Student: The target is UPF0235 protein ENN85_05620 from Methanomicrobiales: MFAQAIQEDETGAIISLDVSPGARKDRFPAGYNEWRKSISCQIRAPPVEGKANKAIQAAVASALGVPKADVAIISGATSSQKRVRIEMMTKDEVIARLSPAFAPGHAP

The starting minibinder is: DEVERRLEAKEPILLRIVETDRFRDRENRRAAFRFLMRLKAEGKRNPKLAEMYLRFLERYPAASLALAQ

Folding the sequences together gives this model.
């Protein structure tokens, strides 16, 4: 079901996020919110304009194994409901890279 | 048919980009990805373009690296 948070266009994949700032550690993916059809993202950064967005970019880029420059916040700059674009990556590739975090019994 | 012909004409150029050092350039990577996505969209209505999509996808280096083969 987390695949419902992921779309694509001619420039890349688009992920809908449910962001929780002020967490004890950065964590992405941090679960799936079925009601909002959004993947949860936890960041230590406070809910302060540019700081939260930088932390989100870093966490998403790290989880997907892509440069931070390829991750852009494209909507929801002041909202916990944000959308990010992953440049030059297909929806199916994003799903493949995030699937281990959503698999039953996923262990390190 | 006109779309099919245009995309077929572009394929050799884009294959050259993805198979050489030209792919290191960010704008070249964007052009290749746009082509890949255009083939995917047009392939919904045209089986020849759907086949071209799959062949080009296999050669697209970012997708291969992304899968951590």
């Amino acid at each position: 079901m987390f695949a419902q948070a992921i779309q694509e266009d001619e420039t890349g994949a688009i992920i809908s996020l449910d962001v929780s700032p002020g967490a004890r550690k950065d964590r992405f993916p941090a679960g799936y919110n079925e009601w909002r059809k959004s993947i949860s993202c936890q960041i230590r950064a406070p809910p302060v304009e540019g700081k939260a967005n930088k932390a989100i970019q870093a966490a998403v880029a790290s989880a997907l194994g892509v440069p931070k420059a390829d991750v852009a916040i494209i909507s929801g700059a002041t909202s916990s409901q944000k959308r990010v674009r992953i440049e030059m990556m297909t929806k199916d590739e994003v799903i493949a890279r995030l699937s281990p975090a959503f698999a039953p019994g996923h262990a390190p | 048919d006109e779309v099919e012909r245009r995309l077929e004409a572009k394929e050799p150029i884009l294959l050259r980009i993805v198979e050489t050092d030209r792919f290191r350039d960010r704008e070249n990577r964007r052009a290749a990805f746009r082509f890949l996505m255009r083939l995917k969209a047009e392939g919904k209505r045209n089986p020849k373009l759907a086949e071209m999509y799959l062949r080009f996808l296999e050669r697209y280096p970012a997708a291969s690296l992304a899968l951590a083969q």

Where do they meet?

Tutor: On the binder's second helix, Phe33 lies against the target's Glu10, Thr11, Gly12, Met88, Met89 and Thr90. Around it, the binder's Arg26, Arg30 and Lys40 form salt bridges with target carboxylates. All structures and binding outcomes here are computed, not measured.

Student: The starting design is our template. How does lysine 44 to glutamate, at a second-helix position without steady target contact, alter predicted recognition?

Tutor: It is essentially unchanged, so the template stays. Glu44 makes no steady contact either, which probably explains why reversing the charge matters so little.

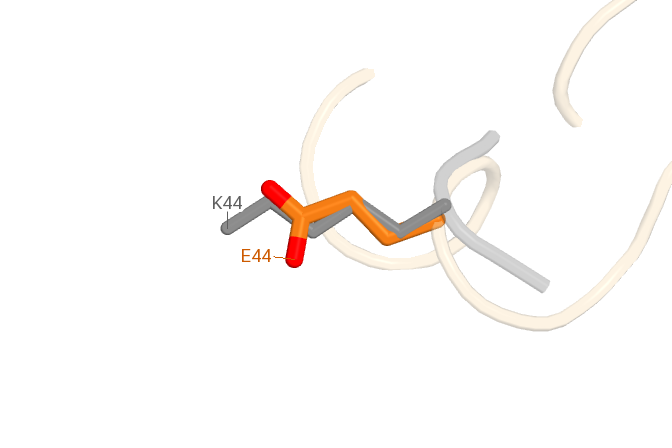
Lysine 44 to glutamate, with old side chains gray, new ones orange and target residues blue, though none is close enough to appear here. Each close-up shows one of several predicted models, with close polar atoms joined by dashes; the description keeps to bonds found in a majority of the models.

Student: Would proline 61 to phenylalanine with alanine 68 to tyrosine be preferred? Neither third-helix residue steadily touches the target.

Tutor: Yes, it is predicted to bind better and becomes the template. Phe61 packs against the target's Glu93 and Ala96, and Tyr68 against its Gly65, Val66 and Pro67. The added surface seems to outweigh the binder's Arg26 and Arg30 losing their bridges to target Glu87, though neither mutation earns the credit alone.

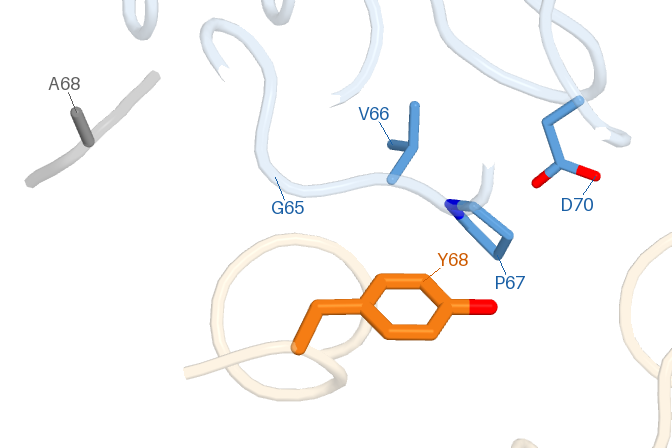
Alanine 68 to tyrosine beside target Gly65, Val66, Pro67 and Asp70.

Student: Which way does binding move with lysine 40 to arginine and phenylalanine 61 to asparagine? Lys40 pairs with target Glu8, and Phe61 has that new packing.

Tutor: The prediction stays flat. Arg40 keeps the bridge, while Asn61 hydrogen-bonds to target Thr90, which the binder's Tyr60 now touches too. These contacts may offset the lost ring.

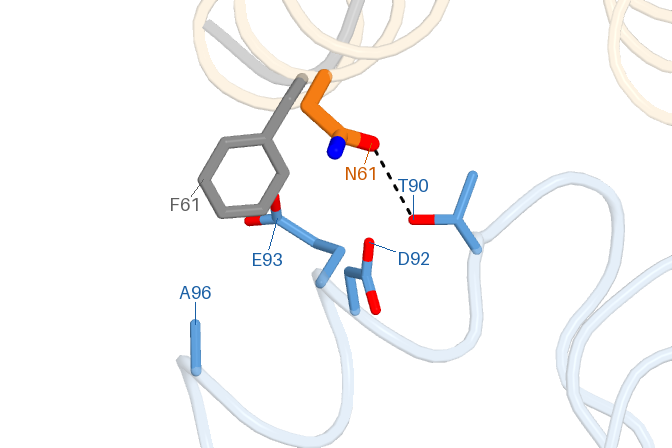
Phenylalanine 61 to asparagine near target Thr90, Glu93 and Ala96.

Student: Does phenylalanine 33 to tyrosine with methionine 37 to lysine improve or worsen binding? Phe33 fills its six-residue patch, while Met37 only grazes target Asp9, Glu10 and Thr90.

Tutor: It worsens predicted binding. Tyr33 hydrogen-bonds to the target backbone at Asp9 and Gly12, and Lys37 pairs with target Glu8, but the ring loses Met89 and Thr90. Perhaps the polar gains cannot repay that packing, though either mutation could be responsible.

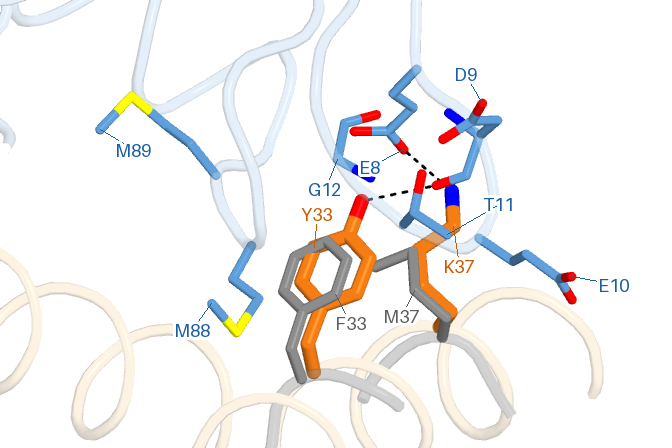
Phenylalanine 33 to tyrosine and methionine 37 to lysine, with target Glu8 through Gly12, Met88 and Met89.

Student: Is binding lower or higher after phenylalanine 33 to leucine alone, in that same patch?

Tutor: Far lower in the prediction, with no reliable placement on the target. Leucine is hydrophobic too, so the patch probably needs the ring's breadth and flatness.

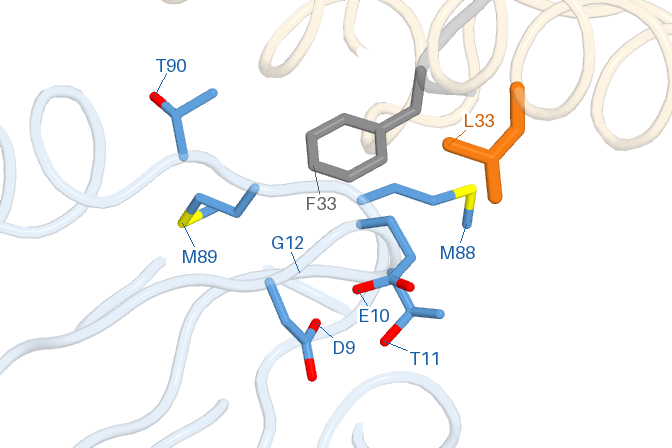
Phenylalanine 33 to leucine amid target Asp9 through Gly12 and Met88 through Thr90.

Student: How do phenylalanine 33 to asparagine and tyrosine 60 to alanine alter recognition? Besides Phe33's packing, this involves third-helix Tyr60, which hydrogen-bonds to the backbone of target Met88.

Tutor: Predicted recognition worsens sharply, leaving no trustworthy arrangement. Both rings disappear together, so I cannot divide the blame.

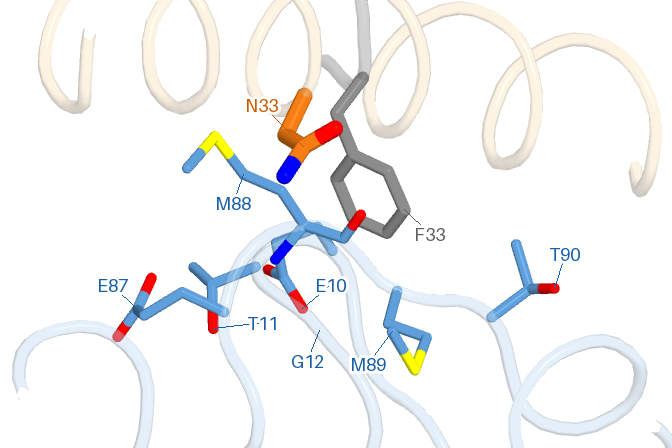
Phenylalanine 33 to asparagine near target Glu10 through Gly12 and Met88 through Thr90.

Student: Would tyrosine 60 to histidine with tyrosine 68 to methionine be preferred? One holds the target's Met88 backbone, the other covers its Gly65 to Pro67 loop.

Tutor: No, the template is expected to bind far better, and the mutant's position is uncertain. Histidine may be too short for that hydrogen bond, and methionine offers the loop no flat face.

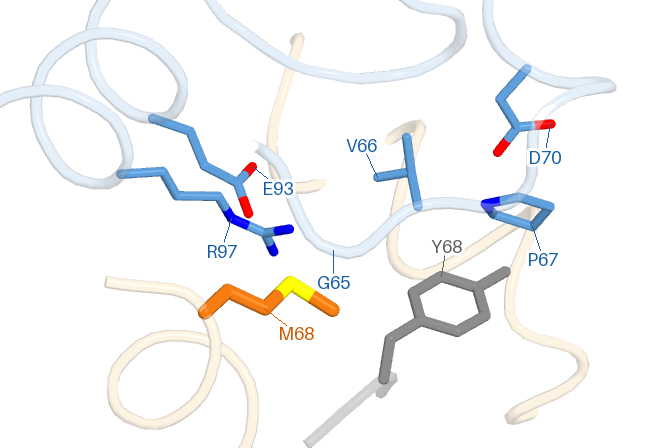
Tyrosine 68 to methionine beside target Gly65, Val66 and Pro67.

Student: Which way does binding move with phenylalanine 33 to alanine, in the patch between target Gly12 and Met88?

Tutor: Steeply downward in the prediction, without a convincing complex. A methyl group presumably leaves most of the patch uncovered.

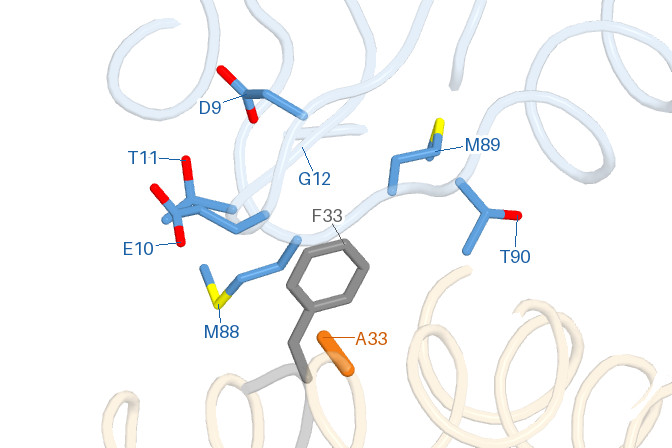
Phenylalanine 33 to alanine amid target Asp9 through Gly12 and Met88 through Thr90.

Student: What about arginine 26 to histidine with tyrosine 60 to histidine: better or worse? Arg26 pairs with target Asp70 and touches Met88, whose backbone Tyr60 holds.

Tutor: Predicted binding is much worse, with no dependable docking. Shorter, mostly neutral histidine would struggle to keep the salt bridge, but His60 is also shared with an earlier weakened mutant.

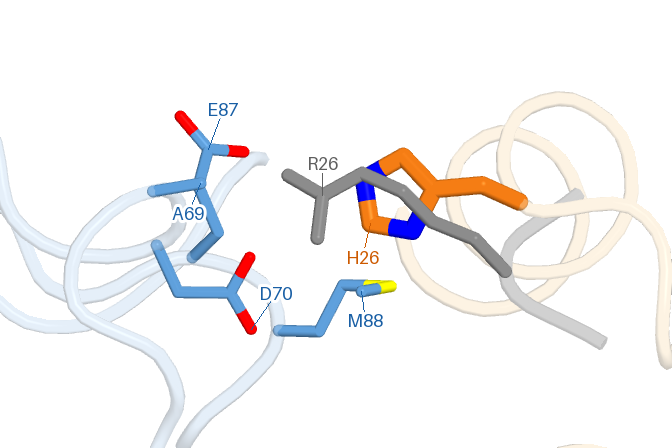
Arginine 26 to histidine near target Ala69, Asp70, Glu87 and Met88.

Student: Is binding lower or higher after arginine 34 to methionine and tyrosine 68 to isoleucine? Arg34 brushes target Glu10 and Thr11, and Tyr68 covers the loop.

Tutor: Lower, as modelled. Met34 packs against target Glu10, but Ile68 has no steady contact. Losing the loop is the likelier cause.

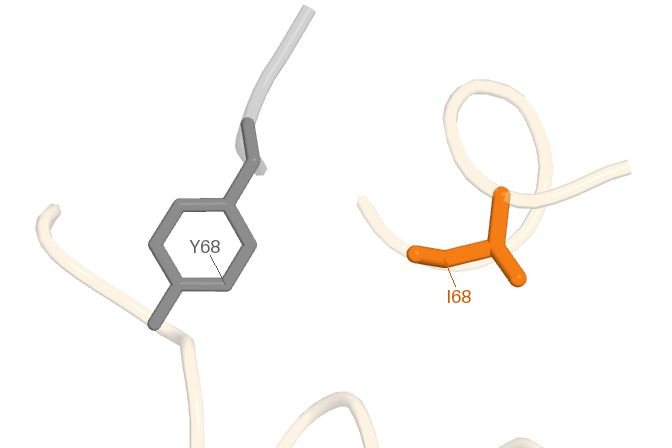
Tyrosine 68 to isoleucine, with no target residue close enough to draw.

Student: How does phenylalanine 33 to arginine alter recognition at the patch bordering target Glu10?

Tutor: Predicted recognition worsens greatly, and no clear binding mode emerges. Despite the acids nearby, a flexible, charged chain apparently cannot replace the ring.

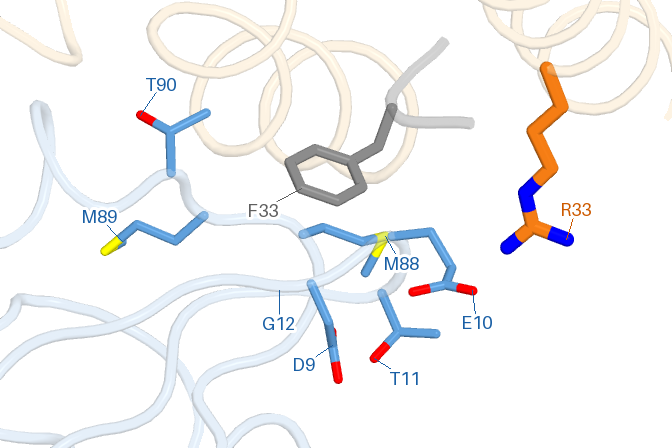
Phenylalanine 33 to arginine amid target Asp9 through Gly12 and Met88 through Thr90.

Student: Would leucine 36 to tyrosine with leucine 65 to valine be preferred? Leu36 skims target Thr90, and the binder's third-helix Leu65 rests against target Arg97.

Tutor: No, the prediction strongly favors the template and cannot place this mutant reliably. Tyrosine might crowd the interface, or valine might suit the helix poorly, but no contacts settle it.

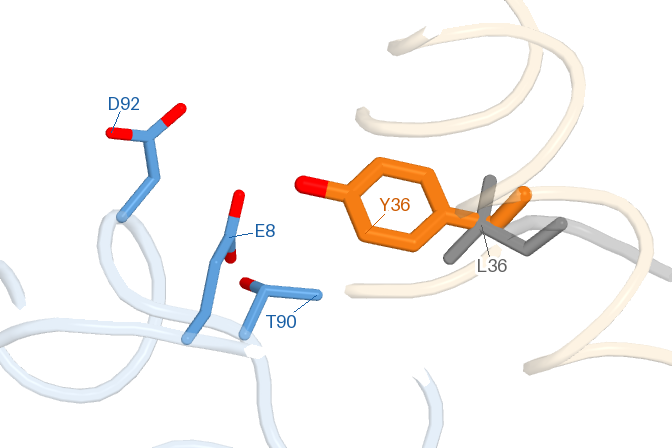
Leucine 36 to tyrosine near target Glu8, Thr90 and Asp92.

Student: Which way does binding move with arginine 26 to lysine and phenylalanine 61 to glutamine? The old residues touch target Asp70 and Met88, and Glu93 and Ala96, respectively.

Tutor: Predicted binding stays level, so the template remains. Lys26 keeps both contacts and adds a bridge to target Glu87, while Gln61 hydrogen-bonds to target Thr90. Either long cation seems adequate at 26, and 61 again tolerates an amide.

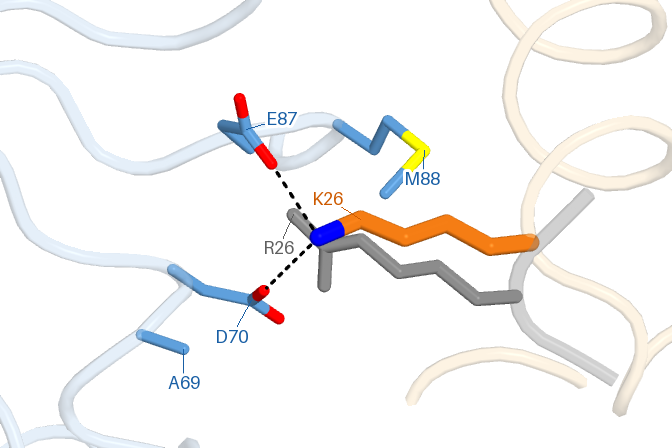
Arginine 26 to lysine near target Asp70, Glu87 and Met88.

Student: Does tyrosine 60 to asparagine with serine 64 to asparagine improve or worsen binding? Tyr60 holds the target's Met88 backbone, and Ser64 hydrogen-bonds to its Glu93 and Arg97.

Tutor: It greatly worsens the prediction, leaving the binder's placement unresolved. Asparagine may be too short at 60, too bulky at 64, or both.

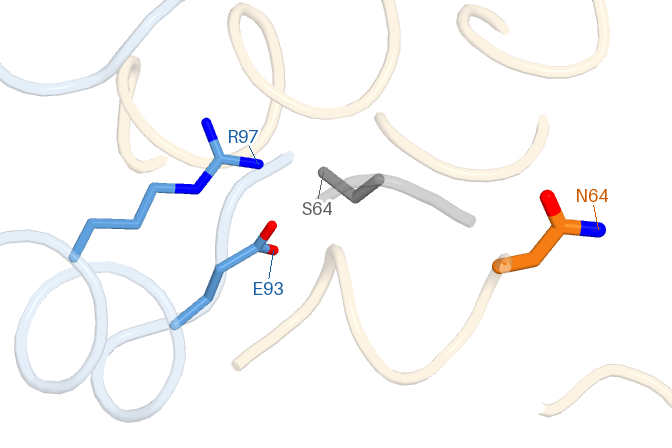
Serine 64 to asparagine beside target Glu93 and Arg97.

Student: Is binding lower or higher after serine 64 to aspartate and tyrosine 68 to leucine, where those hydrogen bonds and the loop packing sit?

Tutor: Much lower by prediction, with no credible complex. Aspartate could be repelled by target Glu93, and leucine may cover the loop poorly.

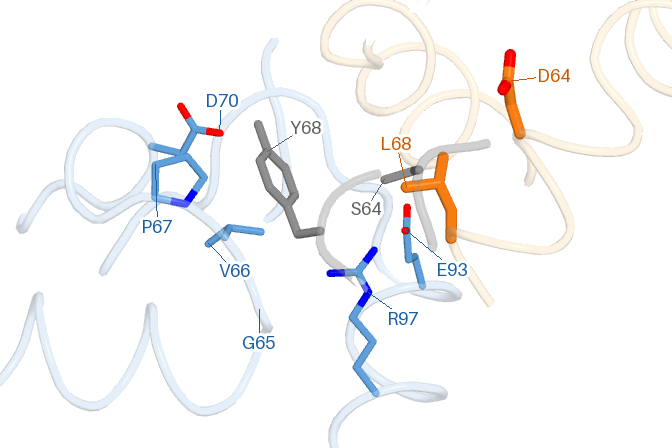
Serine 64 to aspartate and tyrosine 68 to leucine, with target Gly65 through Pro67, Glu93 and Arg97.

Student: How does tyrosine 68 to glutamate alone alter recognition at that loop?

Tutor: Predicted recognition worsens. Glu68 touches only target Gly65, losing Val66 and Pro67, which suggests that the ring's nonpolar face matters.

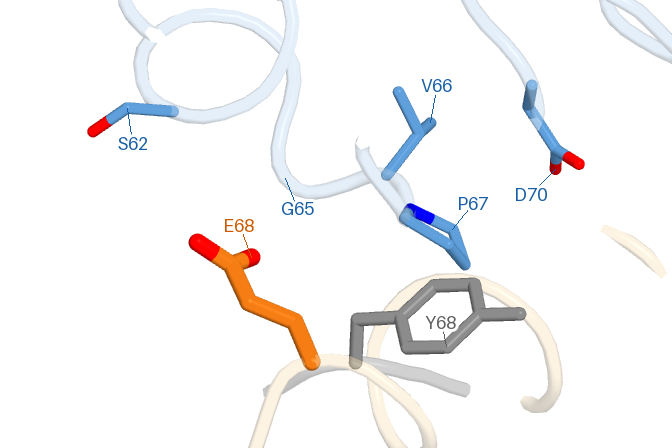
Tyrosine 68 to glutamate near target Gly65, Val66, Pro67 and Asp70.

Student: Would leucine 65 to arginine be preferred, at the position resting against target Arg97?

Tutor: Yes, it is predicted to bind far better and becomes the template. The binder's Arg65 still packs against target Arg97 and adds a salt bridge to Glu93. That pairing apparently outweighs both the like charge nearby and Tyr68 slipping off target Gly65.

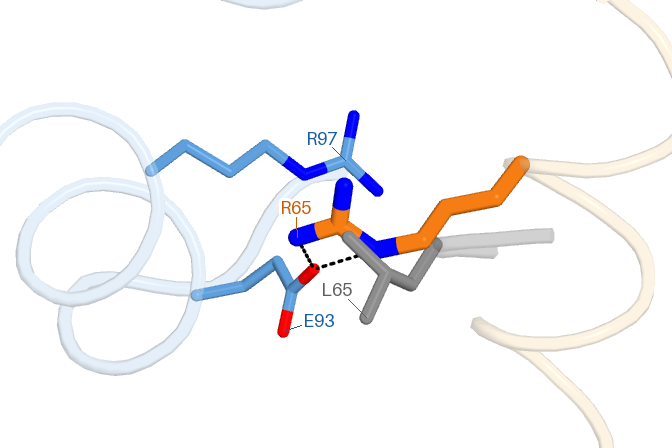
Leucine 65 to arginine beside target Glu93 and Arg97.

Student: Which way does binding move with arginine 30 to glutamine and leucine 57 to arginine? They only graze target Met88 and Thr90, respectively.

Tutor: Upward in the prediction, so both mutations are kept. Gln30 packs against target Met88, and third-helix Arg57 forms a salt bridge with target Asp92. Either or both may help.

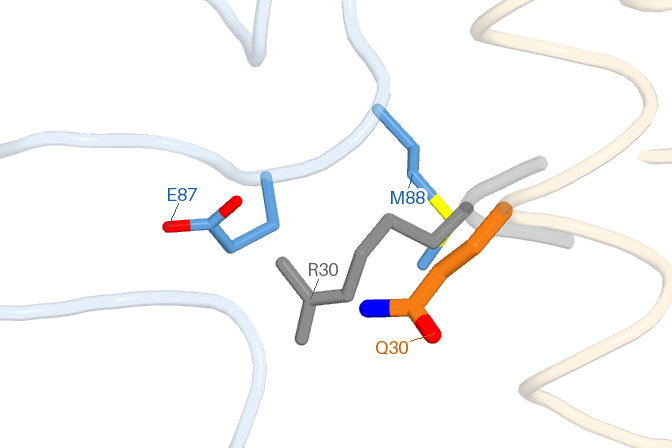
Arginine 30 to glutamine near target Glu87 and Met88.

Student: Which design is best overall?

Tutor: That last mutant, predicted to bind far better than the start. It carries Gln30, Arg57, Phe61, Arg65 and Tyr68: DEVERRLEAKEPILLRIVETDRFRDRENRQAAFRFLMRLKAEGKRNPKLAEMYLRFRERYFAASRALYQ

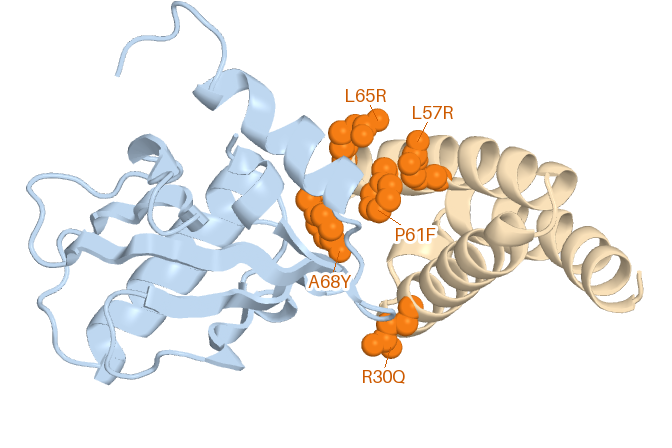
The final complex, with the target pale blue, the binder pale orange and the mutated side chains as orange spheres.

Student: So what does this target want from a binder?

Tutor: The predictions favor phenylalanine at 33, against the target's Thr11, Gly12 and Met88 to Thr90, and tyrosine at 68, over its Gly65 to Pro67 loop. Around these rings they favor long cations facing target acids: binder 26 to Asp70, 40 to Glu8, 57 to Asp92 and, most clearly, 65 to Glu93. Position 61 accepts a ring or an amide.

They disfavor smaller or charged replacements at 33 and nonaromatic ones at 68. Tyr60 and Ser64 also look worth keeping, although the evidence for both comes only from double mutants.